The binder covers a patch on a predicted lipoprotein from Hyphomicrobiales that carries a conserved Yx(FWY)xxD motif. One side of the patch is a short, mostly nonpolar helix, and the other is made of loops that mix hydrophobic and charged side chains.

Target sequence: MLRMNALAVLMVAIAGLSSAEAKTVEPVKIVKTQNGRVLADPKGMTLYTFDKDHMGRSECTLLCAAVWPPLMATKGQKPSDAWTLVKRANGSMQWAYKGRPLYTYRVDMKPGDISGEGVEGEWHIAKP

Starting binder, a helical miniprotein of 89 residues: MDESSRSAEAERRFRRRLRKALSKMSYKRESQVEGLRELMELLAQTDDPAKRAKVKEIIEILLKAMPEDGFSRAILRILKEEFEEARRR

Computed backbone of the complex, before any changes:
């Protein structure tokens, strides 16, 4: 029964995420969806991971990247412990969370859409 | 069927067609061409301005991402002409 602070822990965790954002440049938001809380790009669009990616290397290129746009780093953004950068073949830098490169999905129409979950059995919602 | 139900069904059908067409980009050139033509059909059959804009943007991005080897150049020219025609519908 030592979990008496479950509500307080959840509130602290949300505040802690805000505090972490203040310490580092975080490229993403956390948004609520039908499948719980997920990582989203700055516009609120759901982010996904790809099972064929290697730690720190993206295998989704050309037409794949046209369907699943990489979450690009902008000038001045810097990595942190959980947030690293993957260099793509064209020289651009893609965000990775815990070593997993991140993407949006062009079928998603609005913030909160999760149409990419389970696509080809290889695409998964990126969770915090 | 009320208006809310018809709207929801139309939304699901649009997403299904969009997903089906885009899944073909993971396959060989013939399937990629087929998927692009399916997007052009979807564009011609879609009245909603926001959905039309989305489909147009996707087709443009895919056409730019297609390989430009010698054989693909002829196919791309044909597809670009088809796209211009589909935009007018």

Every structure and every verdict on binding here comes from computation rather than experiment. Each step alters the incumbent, the best design so far. Substituted residues always belong to the binder, and the residues they contact belong to the target.

## Step 1: Positions 26 and 54

Methionine goes in place of Ser26, which hydrogen-bonds to Glu120, and histidine in place of Lys54, which bonds to the backbone of Arg106 and Asp108 and rests on Met109. The resulting interface is predicted to be more stable, and this design becomes the incumbent.

Met26 lies against Cys64, while His54 keeps the Arg106 bond and the Met109 contact. Added nonpolar contact may outweigh the lost hydrogen bonds, though neither substitution is tested alone.

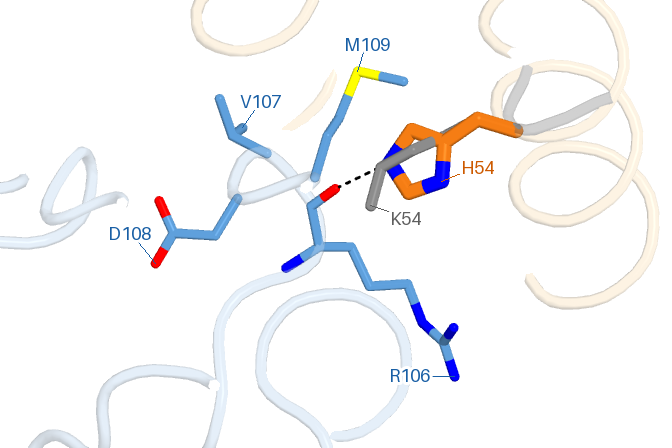
Histidine in place of Lys54, near target Arg106, Asp108 and Met109, with the old side chain gray, the new one orange and the target's residues blue. The close-ups each come from a single predicted structure, whose polar contacts are dashed; the discussion ignores those that don't recur across predictions.

## Step 2: Positions 11 and 80

Phenylalanine goes in place of Glu11 and tyrosine in place of Lys80, neither of which has a steady partner. The modelled hold on the target loosens.

Phe11 reaches Met109, and Tyr80 makes no lasting contact. Elsewhere the binder gains contacts with Trp68, Glu120 and Trp123, but its Met25 and Gln32 leave the target helix, apparently a poor exchange.

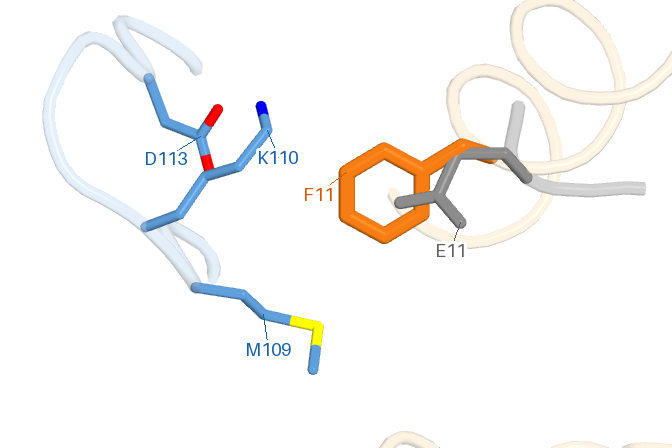
Phenylalanine in place of Glu11, near target Met109, Lys110 and Asp113.

## Step 3: Positions 50, 57 and 62

Serine goes in place of Ala50, which grazes Met109; aspartate in place of Glu57, which has no steady partner; and alanine in place of Leu62, which brushes the target helix. The variant brings no predicted gain or loss.

Asp57 forms a salt bridge with Arg106, while the binder's Met25 loses Leu63. These changes may offset each other.

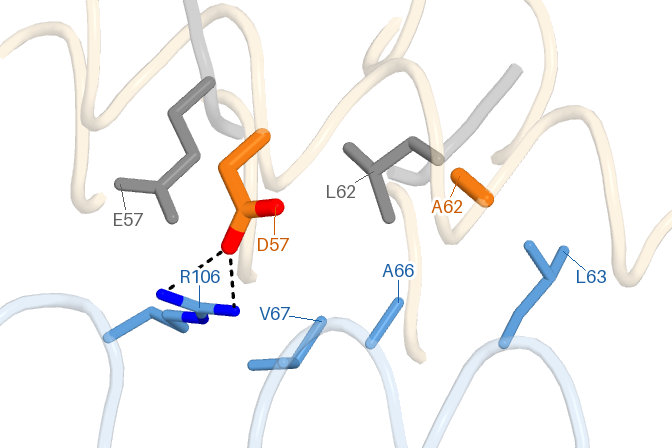
Alanine in place of Leu62 and aspartate in place of Glu57, near target Leu63, Ala66, Val67 and Arg106.

## Step 4: Positions 14, 19 and 32

Leucine goes in place of Phe14, which skims Met109; glutamine in place of Arg19, which lies on Val119; and valine in place of Gln32, which covers Leu63. The computed interface is less stable.

Leu14 meets Met109 and Gln19 meets Tyr105 and Val107, but Val32 scarcely reaches Leu63, and the binder's Met25 loses Leu63 and Val67. Uncovering the target helix is again a likely cost.

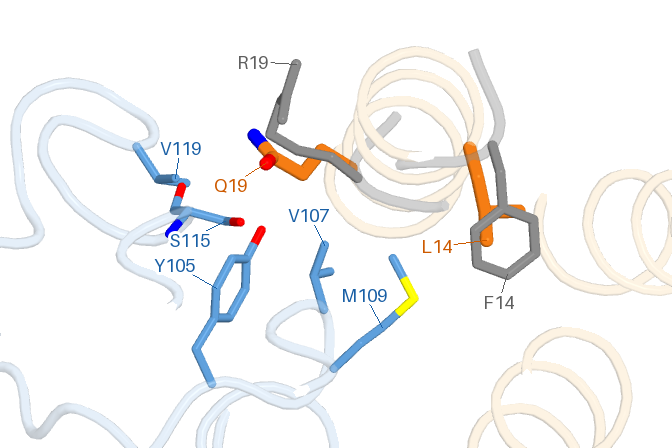
Glutamine in place of Arg19 and leucine in place of Phe14, near target Tyr105, Val107, Met109 and Val119.

## Step 5: Positions 15, 32 and 62

Lysine goes in place of Arg15, which pairs with Asp113 and bonds to Ser115; alanine in place of Gln32, on Leu63; and phenylalanine in place of Leu62, beside the target helix. The predicted effect is a looser hold.

Lys15 keeps the salt bridge and adds Val107. Phe62 covers Leu63, Ala66 and Val67, but Ala32 and the binder's Met25 lose contact. The ring may displace existing packing.

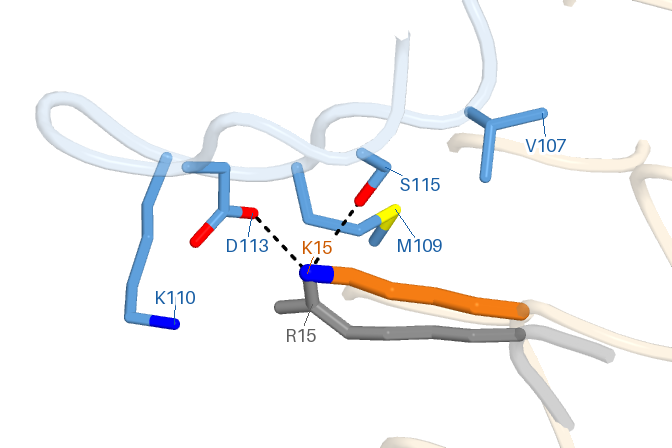
Lysine in place of Arg15, near target Val107, Lys110, Asp113 and Ser115.

## Step 6: Positions 15, 19 and 74

Lysine goes in place of both Arg15, the partner of Asp113, and Arg19, on Val119, with arginine in place of Ala74, which lacks a partner. The variant is predicted to bind better and becomes the incumbent.

Lys15 again contacts Val107 and Asp113. Lys19 lies along Tyr105, Ser115 and Val119 and bonds to the Ser115 backbone, while Arg74 stays clear. Lysine's flexible carbon chain and charged tip plausibly suit these mixed loops. Lys15 also appears in step 5, so its companions evidently matter.

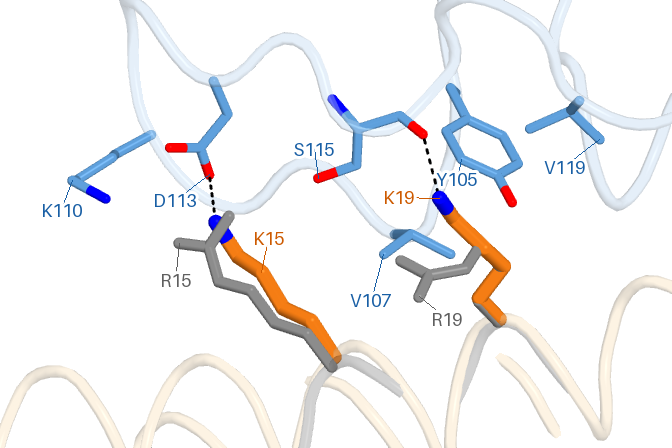
Lysines in place of Arg15 and Arg19, near target Tyr105, Val107, Asp113, Ser115 and Val119.

## Step 7: Positions 5, 65 and 67

Glutamate goes in place of Ser5 and glutamine in place of Pro67, both without partners, and threonine in place of Ala65, which grazes the target's Leu62, Leu63 and Ala66. The modelled interface is more stable, giving a new incumbent.

Thr65 settles against all three, and the binder's Asp69 gains the target's Leu62. Fuller packing is a likely reason, although Glu5 and Gln67 could act indirectly, since removing a proline changes what the backbone can do.

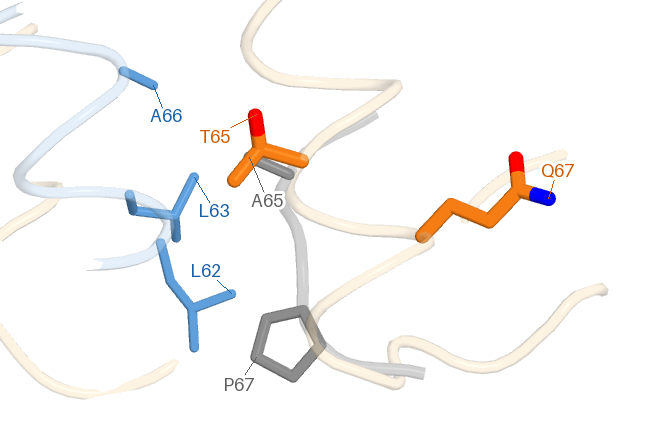
Threonine in place of Ala65 and glutamine in place of Pro67, near target Leu62, Leu63 and Ala66.

## Step 8: Positions 15, 22 and 62

Arginine goes in place of Lys15, which contacts Val107 and Asp113; methionine in place of Leu22, on Val67; and isoleucine in place of Leu62, beside the target helix. The predicted hold is neither tighter nor looser.

Arg15 keeps the salt bridge but gives up Val107, which Met22 picks up, and Ile62 meets Leu63. These conservative exchanges seem only to redistribute contact.

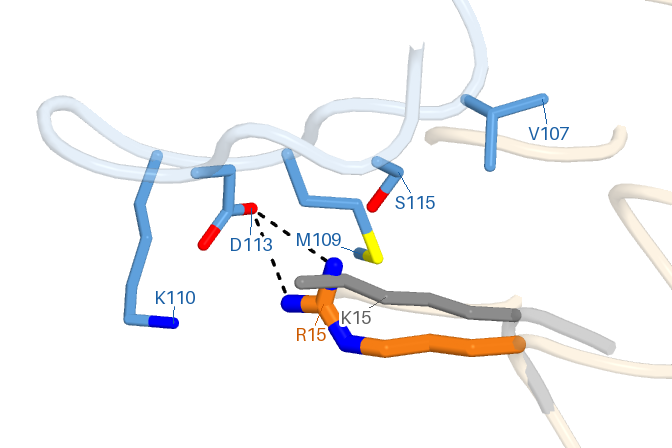
Arginine in place of Lys15, near target Val107, Lys110 and Asp113.

## Step 9: Positions 11 and 27

Glutamine goes in place of Glu11, now paired with Lys110, and histidine in place of Tyr27, which skims Glu120. The variant is expected to bind about as well.

Gln11 only brushes Met109, and His27 stays marginal. The lost salt bridge appears dispensable, as exposed ion pairs often are.

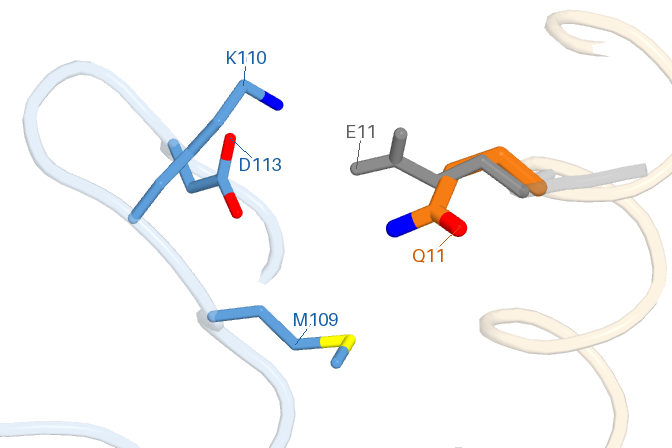
Glutamine in place of Glu11, near target Met109, Lys110 and Asp113.

## Step 10: Positions 14, 22 and 65

Glutamate goes in place of Phe14, on Met109; valine in place of Leu22, on Val67; and phenylalanine in place of Thr65, on the target's Leu62, Leu63 and Ala66. The computed interface is about as stable as before.

Glu14 loses contact, and the binder's Lys15 trades Asp113 for Ser115. Val22 adds Tyr105 and Val107, and Phe65 adds the target's Ala65, perhaps in compensation.

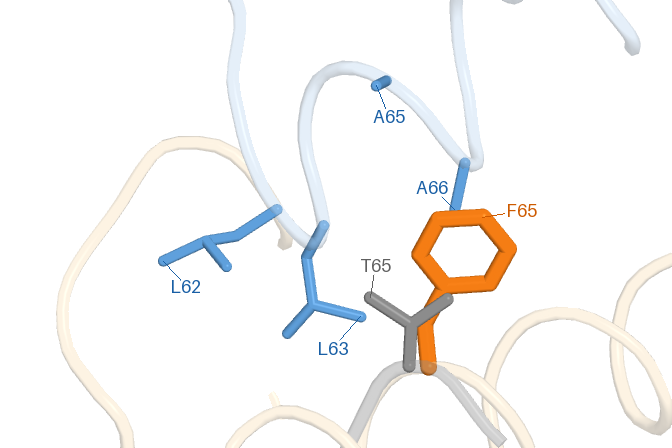
Phenylalanine in place of Thr65, near target Leu62, Leu63, Ala65 and Ala66.

## Step 11: Positions 25, 26 and 66

Glutamate goes in place of both Met25, on Leu63 and Val67, and Met66, on Leu63, with leucine in place of Met26, on Cys64 and Val67. The modelled hold slackens.

Neither glutamate finds a partner, and Leu26 makes only glancing contact. A carboxylate is costly to bury against a nonpolar surface, which probably contributes.

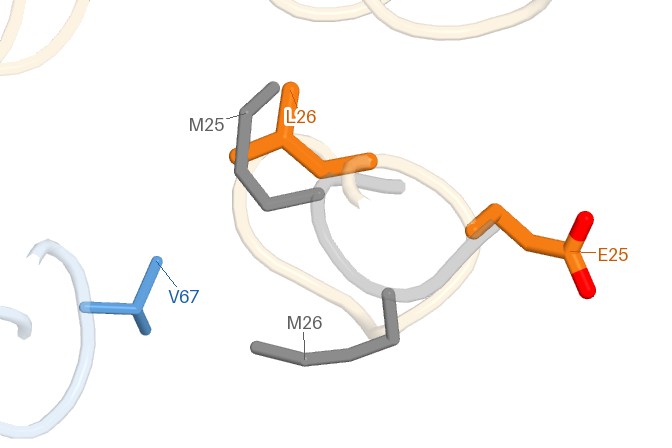
Leucine in place of Met26 and glutamate in place of Met25, near target Val67, with the old binder laid onto the new pose.

## Step 12: Positions 14, 58 and 78

Valine goes in place of both Phe14, on Met109, and Ile58, on Arg106, with glutamate in place of Ile78, which has no partner. Predicted binding neither gains nor loses.

Both valines keep the old contacts and Glu78 makes none, suggesting that smaller side chains suffice at 14 and 58.

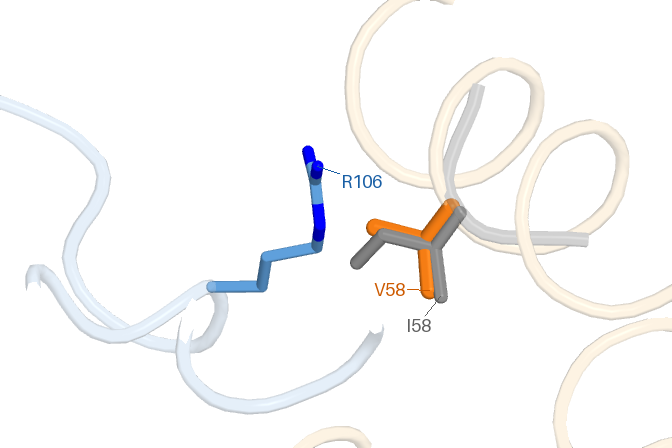
Valine in place of Ile58, near target Arg106.

## Step 13: Positions 15 and 25

Leucine goes in place of Lys15, which contacts Val107 and Asp113, and alanine in place of Met25, on Leu63 and Val67. The interface is predicted to be less stable.

Leu15 cannot form the salt bridge, and both new residues barely reach the target. Since step 10 tolerates losing that bridge, the shortened side chain at 25 is the stronger suspect.

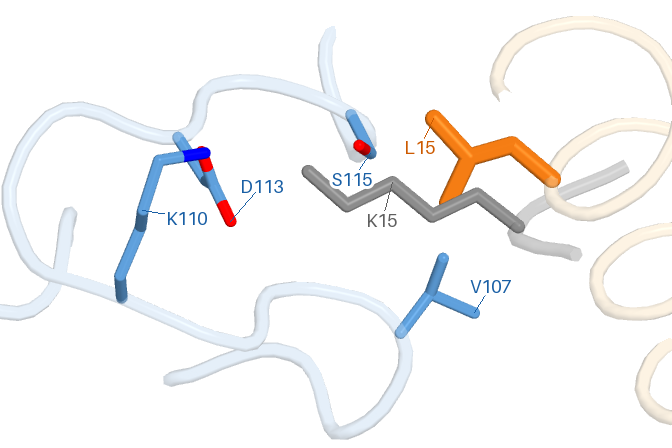
Leucine in place of Lys15, near target Val107, Asp113 and Ser115.

## Step 14: Positions 22, 50 and 65

Tyrosine goes in place of Leu22, on Val67; valine in place of Ala50, which grazes Met109; and tryptophan in place of Thr65, against the target helix. The computed hold is far looser.

Both rings add contacts, Tyr22 with Arg106 and Val107 and Trp65 with the target's Ala65. Yet the binder's Met26 loses Val67 and its Ile61 loses Ala66. Crowding is possible, but the contacts do not explain so large a drop.

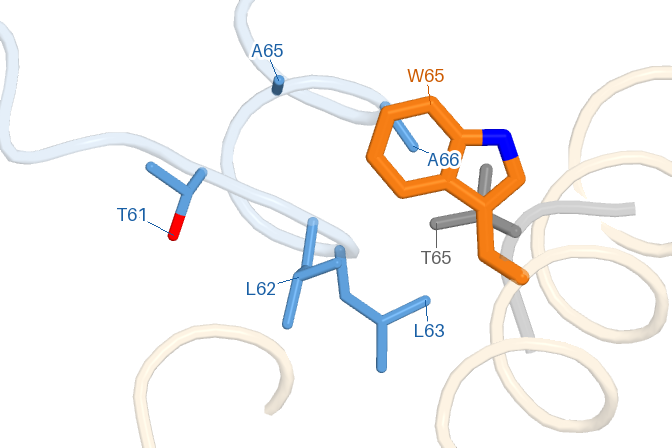
Tryptophan in place of Thr65, near target Leu62, Leu63, Ala65 and Ala66.

## Step 15: Positions 18, 57 and 62

Phenylalanine goes in place of both Leu18, on Val107, and Glu57, which skims Arg106, with glycine in place of Leu62, beside the target helix. The variant is predicted to bind much worse.

Phe18 adds Met109 and Phe57 covers Ala66 and Arg106, but the binder's Met25, Gln32 and Thr65 each lose a contact. The rings may shift the binder, or glycine may weaken its third helix.

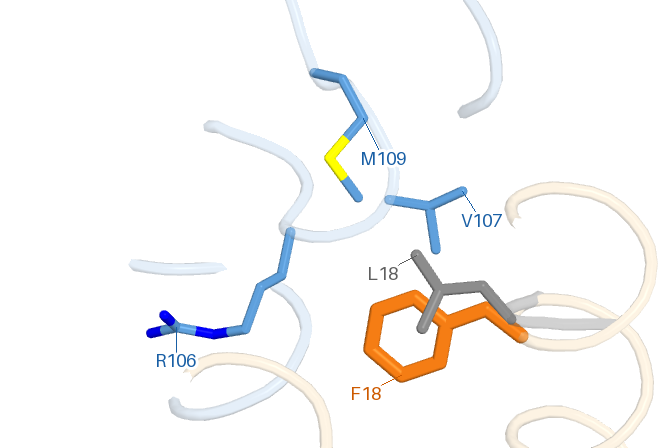
Phenylalanine in place of Leu18, near target Arg106, Val107 and Met109.

## Step 16: Positions 19, 27 and 50

Isoleucine goes in place of Lys19, which contacts Val107 and the Ser115 backbone; glutamate in place of Tyr27, near Glu120; and glycine in place of Ala50, near Met109. The modelled interface is about as stable as before.

Ile19 rests on Tyr105 and Val107, so packing may replace the hydrogen bond. Glu27 and Gly50 make little or no contact.

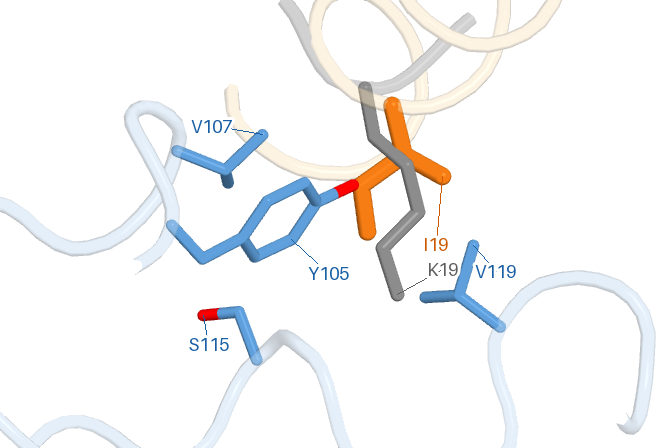
Isoleucine in place of Lys19, near target Tyr105, Val107 and Ser115.

## The resulting design

The best design overall carries the substitutions of steps 1, 6 and 7. It is predicted to bind far better than the start, with a confidently modelled interface.

Final sequence: MDESERSAEAERRFKRRLKKALSKMMYKRESQVEGLRELMELLAQTDDPAKRAHVKEIIEILLKTMQEDGFSRRILRILKEEFEEARRR

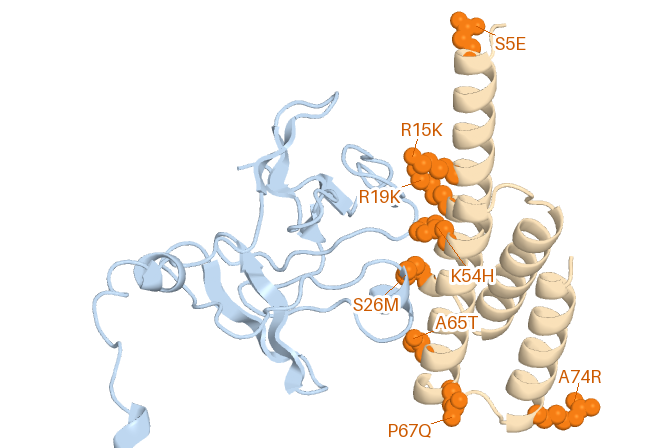
The whole final complex, with the target pale blue, the binder pale orange and the side chains that differ from the start as orange spheres.

## What this target wants

The predictions chiefly favor nonpolar cover for the target's Leu63, Cys64, Ala66 and Val67. Binder methionines at 25, 26 and 66 supply it, helped by Gln32, an aliphatic residue at 22 and a side chain larger than alanine, such as threonine, at 65. Most weaker variants lose some or all of the packing at 25.

Over the target's loops, they favor binder leucine at 18 on Val107, lysine or arginine at 15 near Asp113, lysine or isoleucine at 19, and histidine at 54 by the Arg106 backbone. Binder positions 11, 14, 27 and 58 appear more forgiving.

The predictions argue against acidic or very short side chains facing Leu63 and Val67, against shortening binder position 32, and against glycine at binder position 62 or paired new aromatic rings in the interface. Because substitutions come in groups, these preferences remain inferences.